Designing a nanobody against RuvA

Target, the Holliday junction branch migration subunit RuvA from Bacillota (possibly a single domain): MIEFIIGDIVDIKEDFTIIQNNNIGYKVFSSSNSLRNLEIGKKNQMIYTQLNVREDGLFLFGFITEEEMEMFNLLLRVSKIGPKIGIGILSALNPNQLKLAIMNKDIFTLCKAPGIGKKTAERIVLELKDRIDINIELEIENINSINNGHDEAIEALISLGYSRFEVERSIRNLDVENMEVEEIIRNALKKLSKN

Starting binder, a 121-residue nanobody: QVQLVESGGGLVQAGGSLRLSCAASGFTISNRLVWWYRQAPGKEREWVAAILVNGALIWYADSVKGRFTISRDNAKNTVYLQMNSLKPEDTAVYYCNVLVAGPGRPVEDYWGQGTQVTVSA

Modelled complex:
């Protein structure tokens, strides 16, 4: 089994990247969240992978973070959820959003993923609620050391499920030095909800 | 229906304490962004405290830091604001706000009707 690939990002398409290692280009299918955080030409990029063996071929699925790969593996344990649907869920919801939706039994949020209806969303909650790693307590310890409003707003938006890249883009043009954390978060959410 | 109900307000002498509660029904608040705001007569609404992700992120406005403590009880679907060392300038209507947001969902902004806190000199 291939656990990860370290290599150079040669190409990025809508639903896969090509990562080159030792003159071999690997086609790695991924979520849009992972793909948005890759750059063509990036060297020594690590991608966590899972090999999927099908009648019609071998497919590599991969993610930039171990957390997203872990959530992908958990999703695959749910009946009727294969790799394509799992990628679709993680494209609609990053790992933090997915964990929160499952913990909160938020069927509405889960149903926003392509191919996920009410019954499937309820199954996801039922089968995964007791398997979700509750690292929220560890995040509390790390986050409570942050001591300015800009960094606090970034951490809040990441905890709501946005990527660091999206968050940093959303606040780039804000006058954050003259804004309180509440203002930064609300203005950033206006931008994030539009795009 | 989604509803937020604040309680625990009242009249208190300066230096006293009050505990406000924000009880939610119709949705779960355990991992949502919850704000406490206040509005004094003739003044703009201002935030005072916030909590997110089972207490992973907690903020206080400078005017209340060290005196107010925000917490939550997920079993009761309730967020609390413990207010100690109250001052007359803390007199206001206190509002609970729940902000529901995330990639691929609309921002939803829920407010309670407020609870009056009056601090006498």
């Amino acid at each position: 089994m291939i656990e990860f690939i370290i290599g150079d990002i040669v190409d990025i398409k809508e639903d896969f990247t090509i990562i080159q290692n030792n003159n071999i280009g690997y086609k790695v299918f991924s979520s849009s969240n992972s793909l948005r955080n890759l750059e063509i030409g990036k060297k020594n990029q690590m991608i966590y992978t899972q090999l999927n063996v099908r009648e019609d071929g071998l497919f590599l699925f991969g993610f930039i973070t171990e957390e997203e790969m872990e959530m992908f593996n958990l999703l695959l344990r749910v009946s009727k959820i294969g790799p394509k649907i799992g990628i679709g869920i993680l494209s609609a919801l990053n790992p933090n959003q997915l964990k929160l939706a499952i913990m909160n039994k938020d069927i509405f949020t889960l149903c926003k993923a392509p191919g996920i209806g009410k019954k499937t969303a309820e199954r996801i909650v039922l089968e995964l609620k007791d398997r979700i790693d509750i690292n929220i307590e560890l995040e509390i310890e790390n986050i409570n050391s942050i001591n300015n409003g800009h960094d606090e707003a970034i951490e809040a938006l990441i905890s709501l499920g946005y990527s660091r890249f999206e968050v940093e883009r959303s606040i780039r043009n804000l006058d954050v030095e003259n804004m309180e954390v509440e203002e930064i978060i609300r203005n950033a959410l206006k931008k994030l909800s539009k795009n | 229906q989604v509803q937020l109900v604040e309680s625990g307000g009242g009249l208190v002498q300066a230096g006293g304490s009050l505990r406000l509660s924000c009880a939610a029904s119709g949705f779960t608040i355990s991992n949502r962004l919850v704000w406490w705001y206040r509005q004094a007569p003739g003044k703009e609404r201002e935030w005072v405290a916030a909590i997110l992700v089972n207490g992973a992120l907690i903020w206080y406005a400078d005017s209340v830091k060290g005196r107010f403590t925000i917490s939550r009880d997920n079993a009761k679907n309730t967020v609390y604001l413990q207010m100690n060392s109250l001052k007359p300038e803390d007199t206001a209507v206190y509002y609970c706000n729940v902000l529901v947001a995330g990639p691929g969902r609309p921002v939803e902004d829920y407010w309670g009707q407020g609870t009056q806190v009056t601090v006498s000199a």

The starting binder sits mainly on two helical stretches of the target. Its CDR2 covers target Glu152, Ala156 and Leu160, while Trp35 and the framework residues Tyr37 and Trp47 lie against target Glu180 to Arg186. CDR3 reaches target Tyr162 and Leu189, and its Asp109 forms a salt bridge with target Arg186. Numbering is sequential along each chain, not by an antibody scheme. All structures and changes in binding here are computed, and none has been checked by measurement. Each step mutates the incumbent, the best design so far, and is compared with it.

Step 1 makes Trp35Tyr, Leu52Trp, Trp59His and Asp109Asn. Trp35 rests on target Glu182 and Ile185, Leu52 on target Ala156 and Leu160, and Trp59 hydrogen-bonds to target Glu152; Asp109 holds the salt bridge. The variant shows a predicted loss in affinity, and the starting design stays. No reliable pose emerges. Shrinking two tryptophans and neutralizing the aspartate may all contribute.

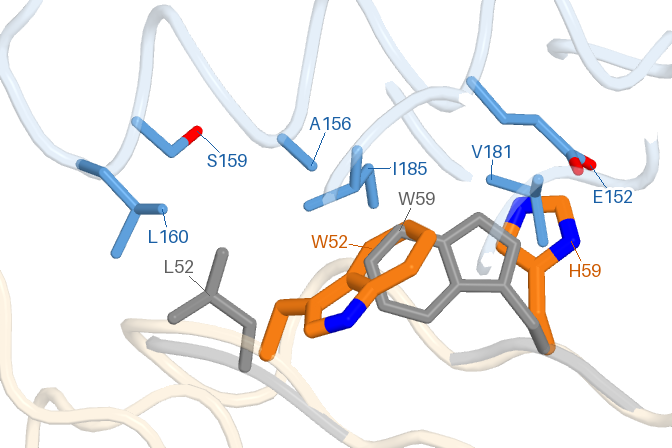
Trp59His and Leu52Trp overlaid on the earlier pose near target Glu152, Ala156 and Leu160, with old side chains gray, new ones orange and target residues blue. Here and below, any dashes link polar atoms that lie close in one sampled model; the text goes by what most predictions agree on, which may be fewer bonds.

Step 2 makes Arg32Tyr in CDR1, Val53Asn in CDR2, and Gly102Ala and Arg105Leu in CDR3. Arg32 has no lasting contact, Val53 grazes target Ser159, the Gly102 backbone bonds to target Tyr162, and Arg105 brushes target Lys112. After these mutations, the binder likely binds much tighter, and it becomes the incumbent. The pose shifts. Tyr32 hydrogen-bonds to target Asp106 and Thr109, and joins binder Val2 and Phe27 around target Phe108. Leu105 lies against target Ala92 and Lys112, with a backbone bond to target Lys194. Asn53 and Ala102 touch only lightly. Engaging this new patch probably explains the gain, though no mutation is isolated.

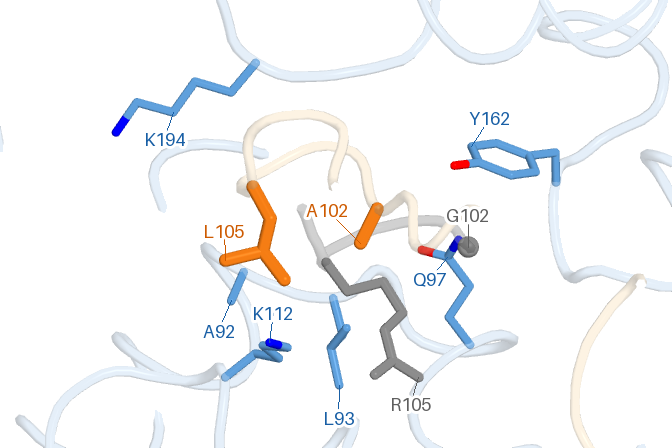
Arg105Leu and Gly102Ala near target Ala92, Lys112, Tyr162 and Lys194, with the old binder overlaid on the new pose.

Step 3 makes Leu105Glu alone, replacing the leucine that sits on target Ala92 and Lys112. The computed call on binding is strongly unfavorable, and the incumbent stays. Glu105 only skims target Lys112 and Ser193, the backbone bond is gone, and binder Tyr32 loses its packing on target Phe108. Despite the nearby lysines, this position appears to need a nonpolar surface more than an opposite charge.

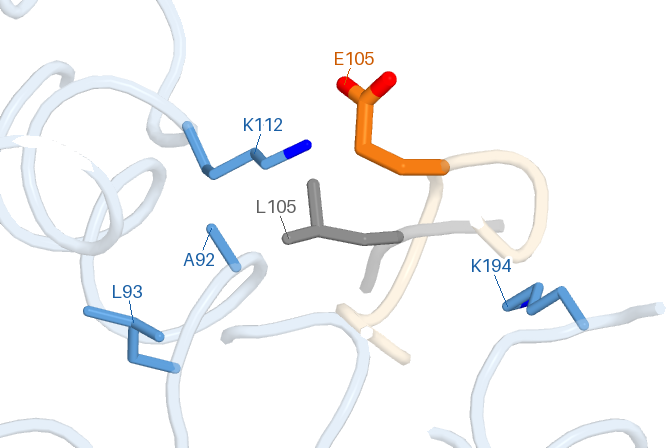
Leu105Glu beside target Ala92, Leu93, Lys112 and Lys194.

Step 4 makes Leu52Tyr, Val100Pro, Gly104Gln and Asp109Gly. Leu52 covers target Ala156, Val100 grazes target Phe108, Gly104 bonds backbone to backbone with target Ala92, and Asp109 pairs with target Arg186. In the model, the change seems to hurt badly, and it is dropped. The pose is too uncertain to read. Three mutations add proline or add or remove glycine, which could reshape CDR3.

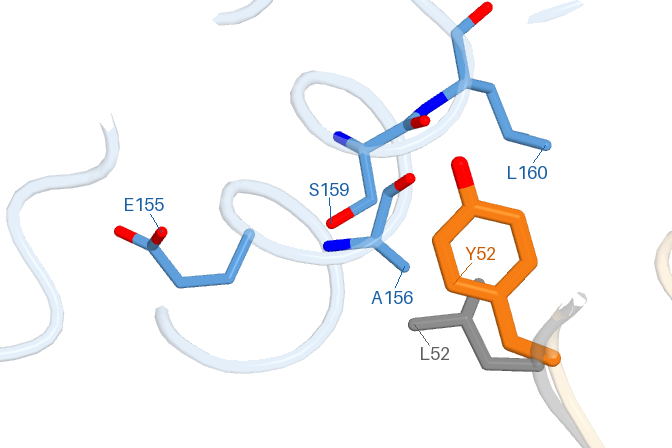
Leu52Tyr overlaid on the earlier pose near target Glu155, Ala156, Ser159 and Leu160.

Step 5 makes Asn53Asp, Leu99Glu, Gly104Arg and Val107Asp. Asn53 brushes target Ser159 and Leu160, Leu99 rests on target Arg186 and Leu189, Gly104 bonds to target Ala92, and Val107 meets target Lys190. With these in place, predicted binding falls sharply, and the incumbent holds. No dependable complex is found. Putting charges where Leu99 and Val107 make nonpolar contact is a plausible cost, since burying a charge means stripping away its water.

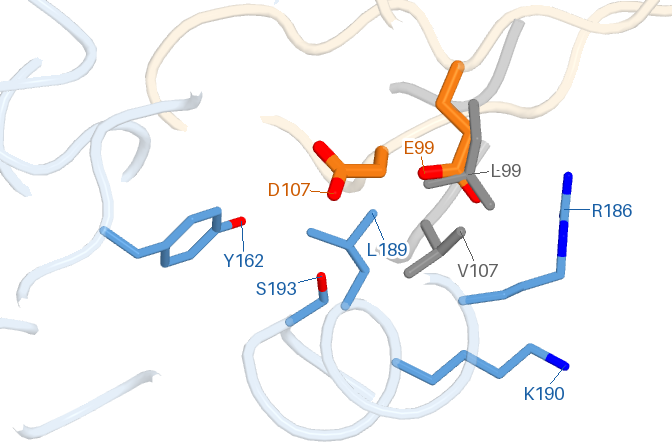
Leu99Glu and Val107Asp overlaid on the earlier pose near target Arg186, Leu189 and Lys190.

Step 6 makes Pro103Phe alone, in CDR3. The proline lies against target Asn94 and Tyr162, with a backbone bond to target Lys194. The variant shows a predicted gain in affinity and becomes the incumbent. Phe103 keeps the Asn94 and Lys194 contacts, reaches target Ser32, Asn33 and Arg36, and adds a backbone bond to target Gln97. Binder Val100 also settles onto target Phe108 and Lys112. The broad ring probably covers surface that proline cannot reach.

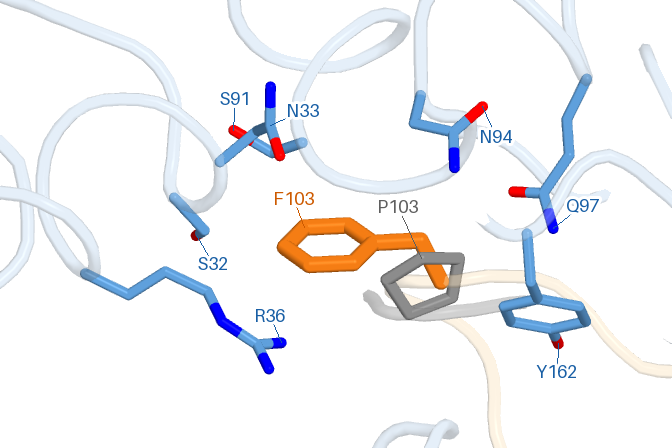
Pro103Phe among target Ser32, Asn33, Arg36, Asn94 and Gln97.

Step 7 makes Leu57Glu, Ala102Leu, Phe103Leu and Glu108Arg. Leu57 rests on target Glu152, the Ala102 backbone bonds to target Tyr162 and Ser193, Phe103 holds the contacts just described, and Glu108 pairs with target Lys112. After these mutations, the binder likely binds far more loosely, so they are discarded. The model offers no trustworthy pose, but both Glu57 and Arg108 would face like charges in the old one.

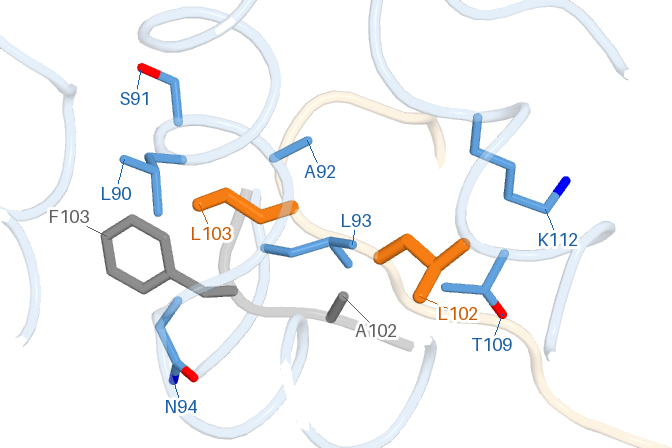
Phe103Leu and Ala102Leu overlaid on the earlier pose near target Ala92, Leu93 and Asn94.

Step 8 makes Phe27Leu, Leu33Met, Phe103Ile and Gly104Ala. Phe27 touches target Phe108, Leu33 target Ile185, and Phe103 the patch around target Arg36, while Gly104 bonds to target Ala92. The computed call on binding is unfavorable, and the incumbent stays. Met33 adds contact with target Glu182, but Leu27 lets go, Ile103 moves to target Leu93, Asn94 and Glu166, and Ala104 lacks the backbone bond. The lost aromatic contacts and backbone bonds may outweigh the additions.

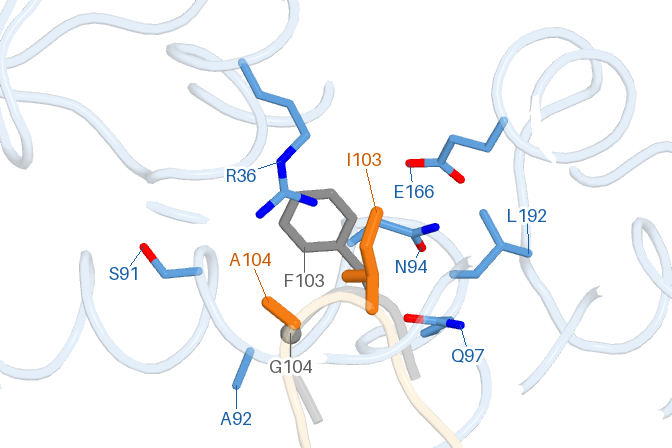
Phe103Ile and Gly104Ala near target Arg36, Ala92, Asn94 and Glu166.

Step 9 makes Leu105Asp alone, again replacing the leucine on target Ala92 and Lys112. The change seems to hurt predicted binding greatly and is not kept. Like glutamate, aspartate only grazes target Lys112 and Ser193, and binder Trp35 and Tyr37 lose packing elsewhere. New hydrogen bonds from binder Asn31 to target Asn104 and Asp106 do not compensate. Two acids of different length now point to the same need for nonpolar packing.

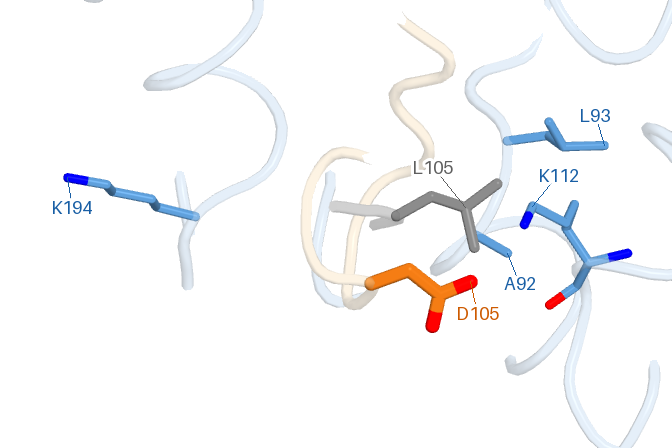
Leu105Asp beside target Ala92, Leu93, Lys112 and Lys194.

Step 10 makes Trp59His, Ala102Asn, Asp109Glu and Tyr110Glu. Trp59 spans target Glu152, Ala156 and Val181, Ala102 bonds through its backbone to target Tyr162 and Ser193, Asp109 pairs with target Arg186, and Tyr110 touches target Phe108 and hydrogen-bonds to target Lys112. With these in place, modelled binding falls steeply, and the incumbent holds. The pose is unreliable, so the loss of two large aromatic side chains is only a possible cause.

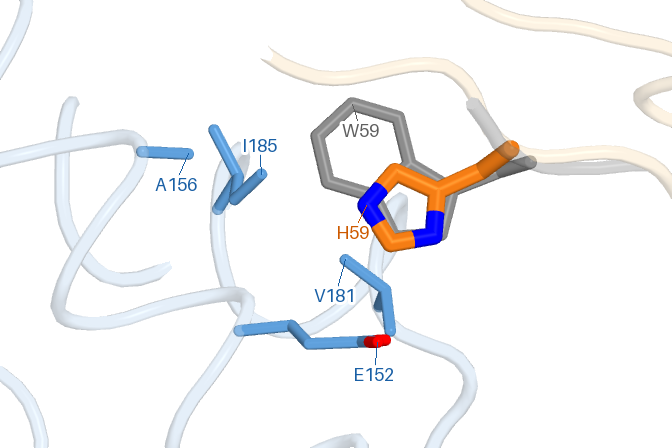
Trp59His near target Glu152, Ala156, Val181 and Ile185.

Step 11 makes Phe103Ile, Leu105Val, Pro106Tyr and Tyr110Trp. Phe103 reaches target Arg36, Leu105 covers target Ala92 and Lys112, Pro106 brushes target Lys194, and Tyr110 engages target Phe108 and Lys112. The variant shows a large predicted loss in affinity and is set aside. Tyr106 gains contact with target Lys112, but Ile103 misses target Arg36, Val105 merely skims target Ser193, and Trp110 keeps only the Phe108 contact. Being nonpolar may not suffice at 103 and 105, where reach and shape also seem to count.

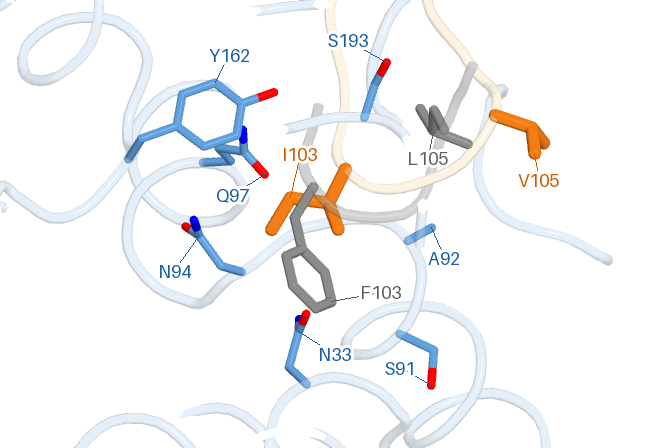
Phe103Ile and Leu105Val near target Asn33, Ala92, Asn94 and Ser193.

Step 12 makes Gly26Ala, Leu33Phe, Leu57Arg and Gly104Pro. Gly26 grazes target Phe108, Leu33 rests on target Ile185, Leu57 on target Glu152, and Gly104 bonds to target Ala92. After these mutations, the binder likely binds much more loosely, and the incumbent stays. Without a credible pose, contacts cannot explain the result, though proline has no backbone NH and may not fit the turn that glycine allows.

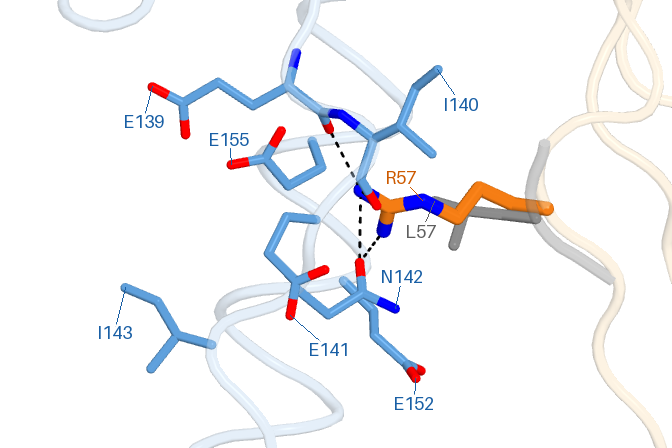
Leu57Arg near target Glu139, Glu141, Glu152 and Glu155.

Step 13 makes Ile29Val, Leu33Ile, Ala56Arg and Val100Tyr. Ile29 has no lasting contact, Leu33 rests on target Ile185, Ala56 brushes target Ile143, and Val100 touches target Phe108 and Lys112. The computed call on binding is favorable, and the variant becomes the incumbent. Arg56 forms a salt bridge with target Glu155, Ile33 moves to target Leu160, Tyr100 keeps valine's partners, and Val29 remains out of contact. Binder Asn53 and Asn54 now hydrogen-bond to target Ser159, although Tyr110 loses its bond to target Lys112. A firmer CDR2 grip is a reasonable explanation, but the credit cannot be divided.

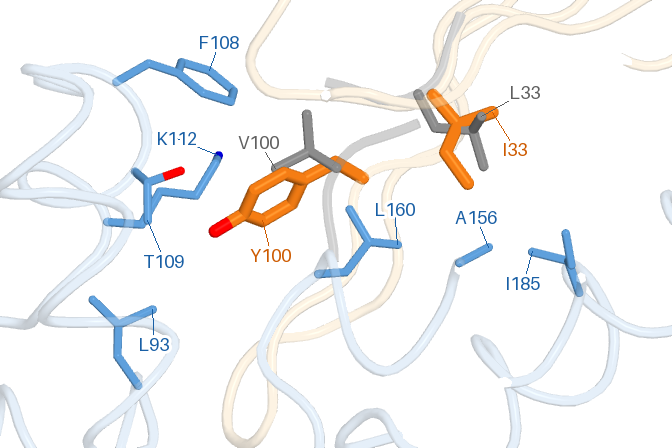
Val100Tyr and Leu33Ile near target Phe108, Lys112, Leu160 and Ile185.

Step 14 makes Leu52Trp, Phe103Leu, Pro106Thr and Val107Ile. Leu52 covers target Ala156 and Ser159, Phe103 lies on target Asn33, Arg36 and Asn94, Pro106 brushes target Lys194, and Val107 meets target Lys190. In the model, the change seems to hurt, and it is dropped. Trp52 and Ile107 broaden their contacts and Thr106 stays peripheral, but Leu103 gives up target Asn33 and Arg36. Binder Ile33 and Asn53 also lose contacts, perhaps crowded by the tryptophan.

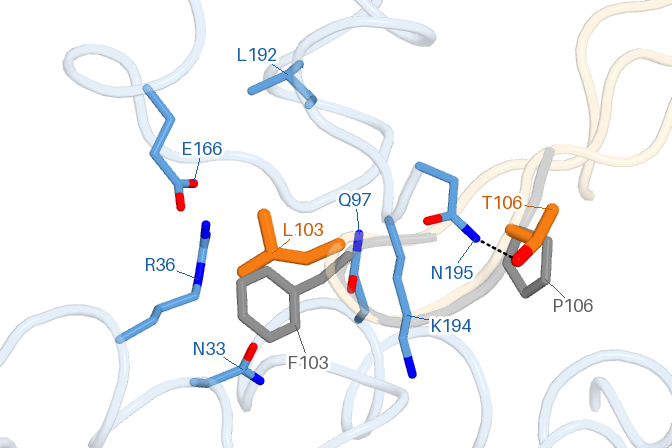
Phe103Leu and Pro106Thr near target Asn33, Arg36, Gln97 and Lys194.

Step 15 makes Tyr32Trp, Arg56Lys, Phe103Asn and Gly104Arg. Tyr32 bonds to target Asp106 and Thr109, Arg56 pairs with target Glu155, Phe103 reaches target Arg36, and Gly104 bonds to target Ala92. With these in place, predicted binding falls a long way, and the incumbent holds. The pose shifts, and CDR1 leaves target Phe108. Lys56 makes no salt bridge, Asn103 touches only target Tyr162, and Arg104 sits near the like charge of target Lys194. Several anchors go at once, which probably accounts for the size of the loss.

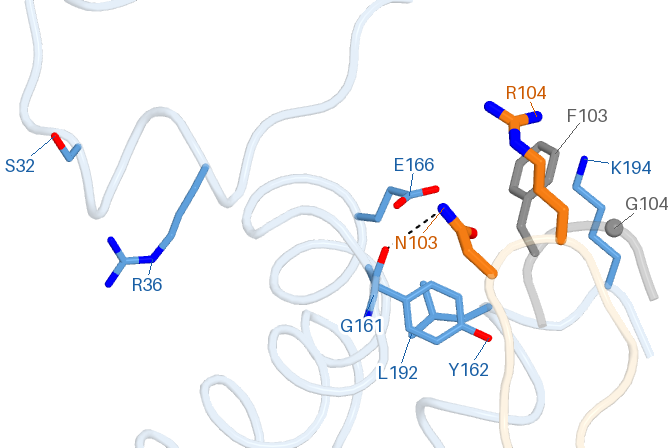
Phe103Asn and Gly104Arg near target Arg36, Tyr162 and Lys194.

The best design is that of step 13, carrying the mutations of steps 2, 6 and 13. It is predicted to bind far better than the start, with a confidently modelled interface.

Final binder: QVQLVESGGGLVQAGGSLRLSCAASGFTVSNYIVWWYRQAPGKEREWVAAILNNGRLIWYADSVKGRFTISRDNAKNTVYLQMNSLKPEDTAVYYCNVLYAAFGLPVEDYWGQGTQVTVSA

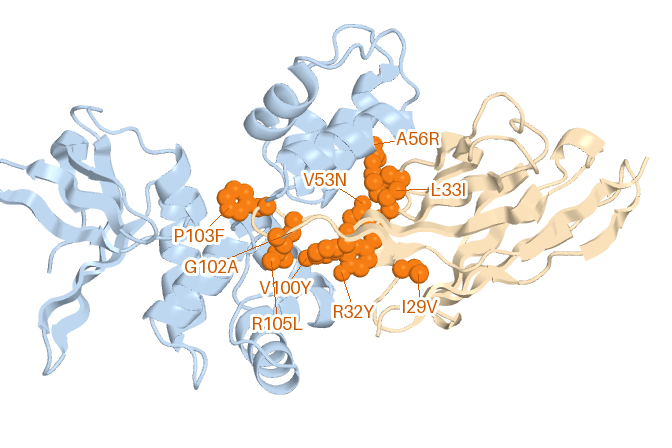
The final complex, with the target pale blue, the binder pale orange and side chains that differ from the start as orange spheres.

The predictions favor a binder that keeps its hold on the original helices while reaching the patch around target Phe108. On the helices, binder Trp35, Tyr37, Trp47, Trp59 and Leu99 supply aromatic and nonpolar packing, Arg56 and Asp109 pair with target Glu155 and Arg186, and Asn53 and Asn54 bond to target Ser159. Target Phe108 is best surrounded by aromatics, here binder Phe27, Tyr32, Tyr100 and Tyr110, with binder Glu108 pairing with target Lys112 nearby.

The clearest preferences, each tested alone, lie in CDR3: phenylalanine over proline at 103, and leucine over either acid at 105. Other advice rests on combined mutations and is less certain. The predictions favor keeping glycine at 104, and avoiding smaller side chains at 103, bulky aromatics at 52, like charges facing each other, and charged replacements for nonpolar contacts, even beside a target lysine or arginine.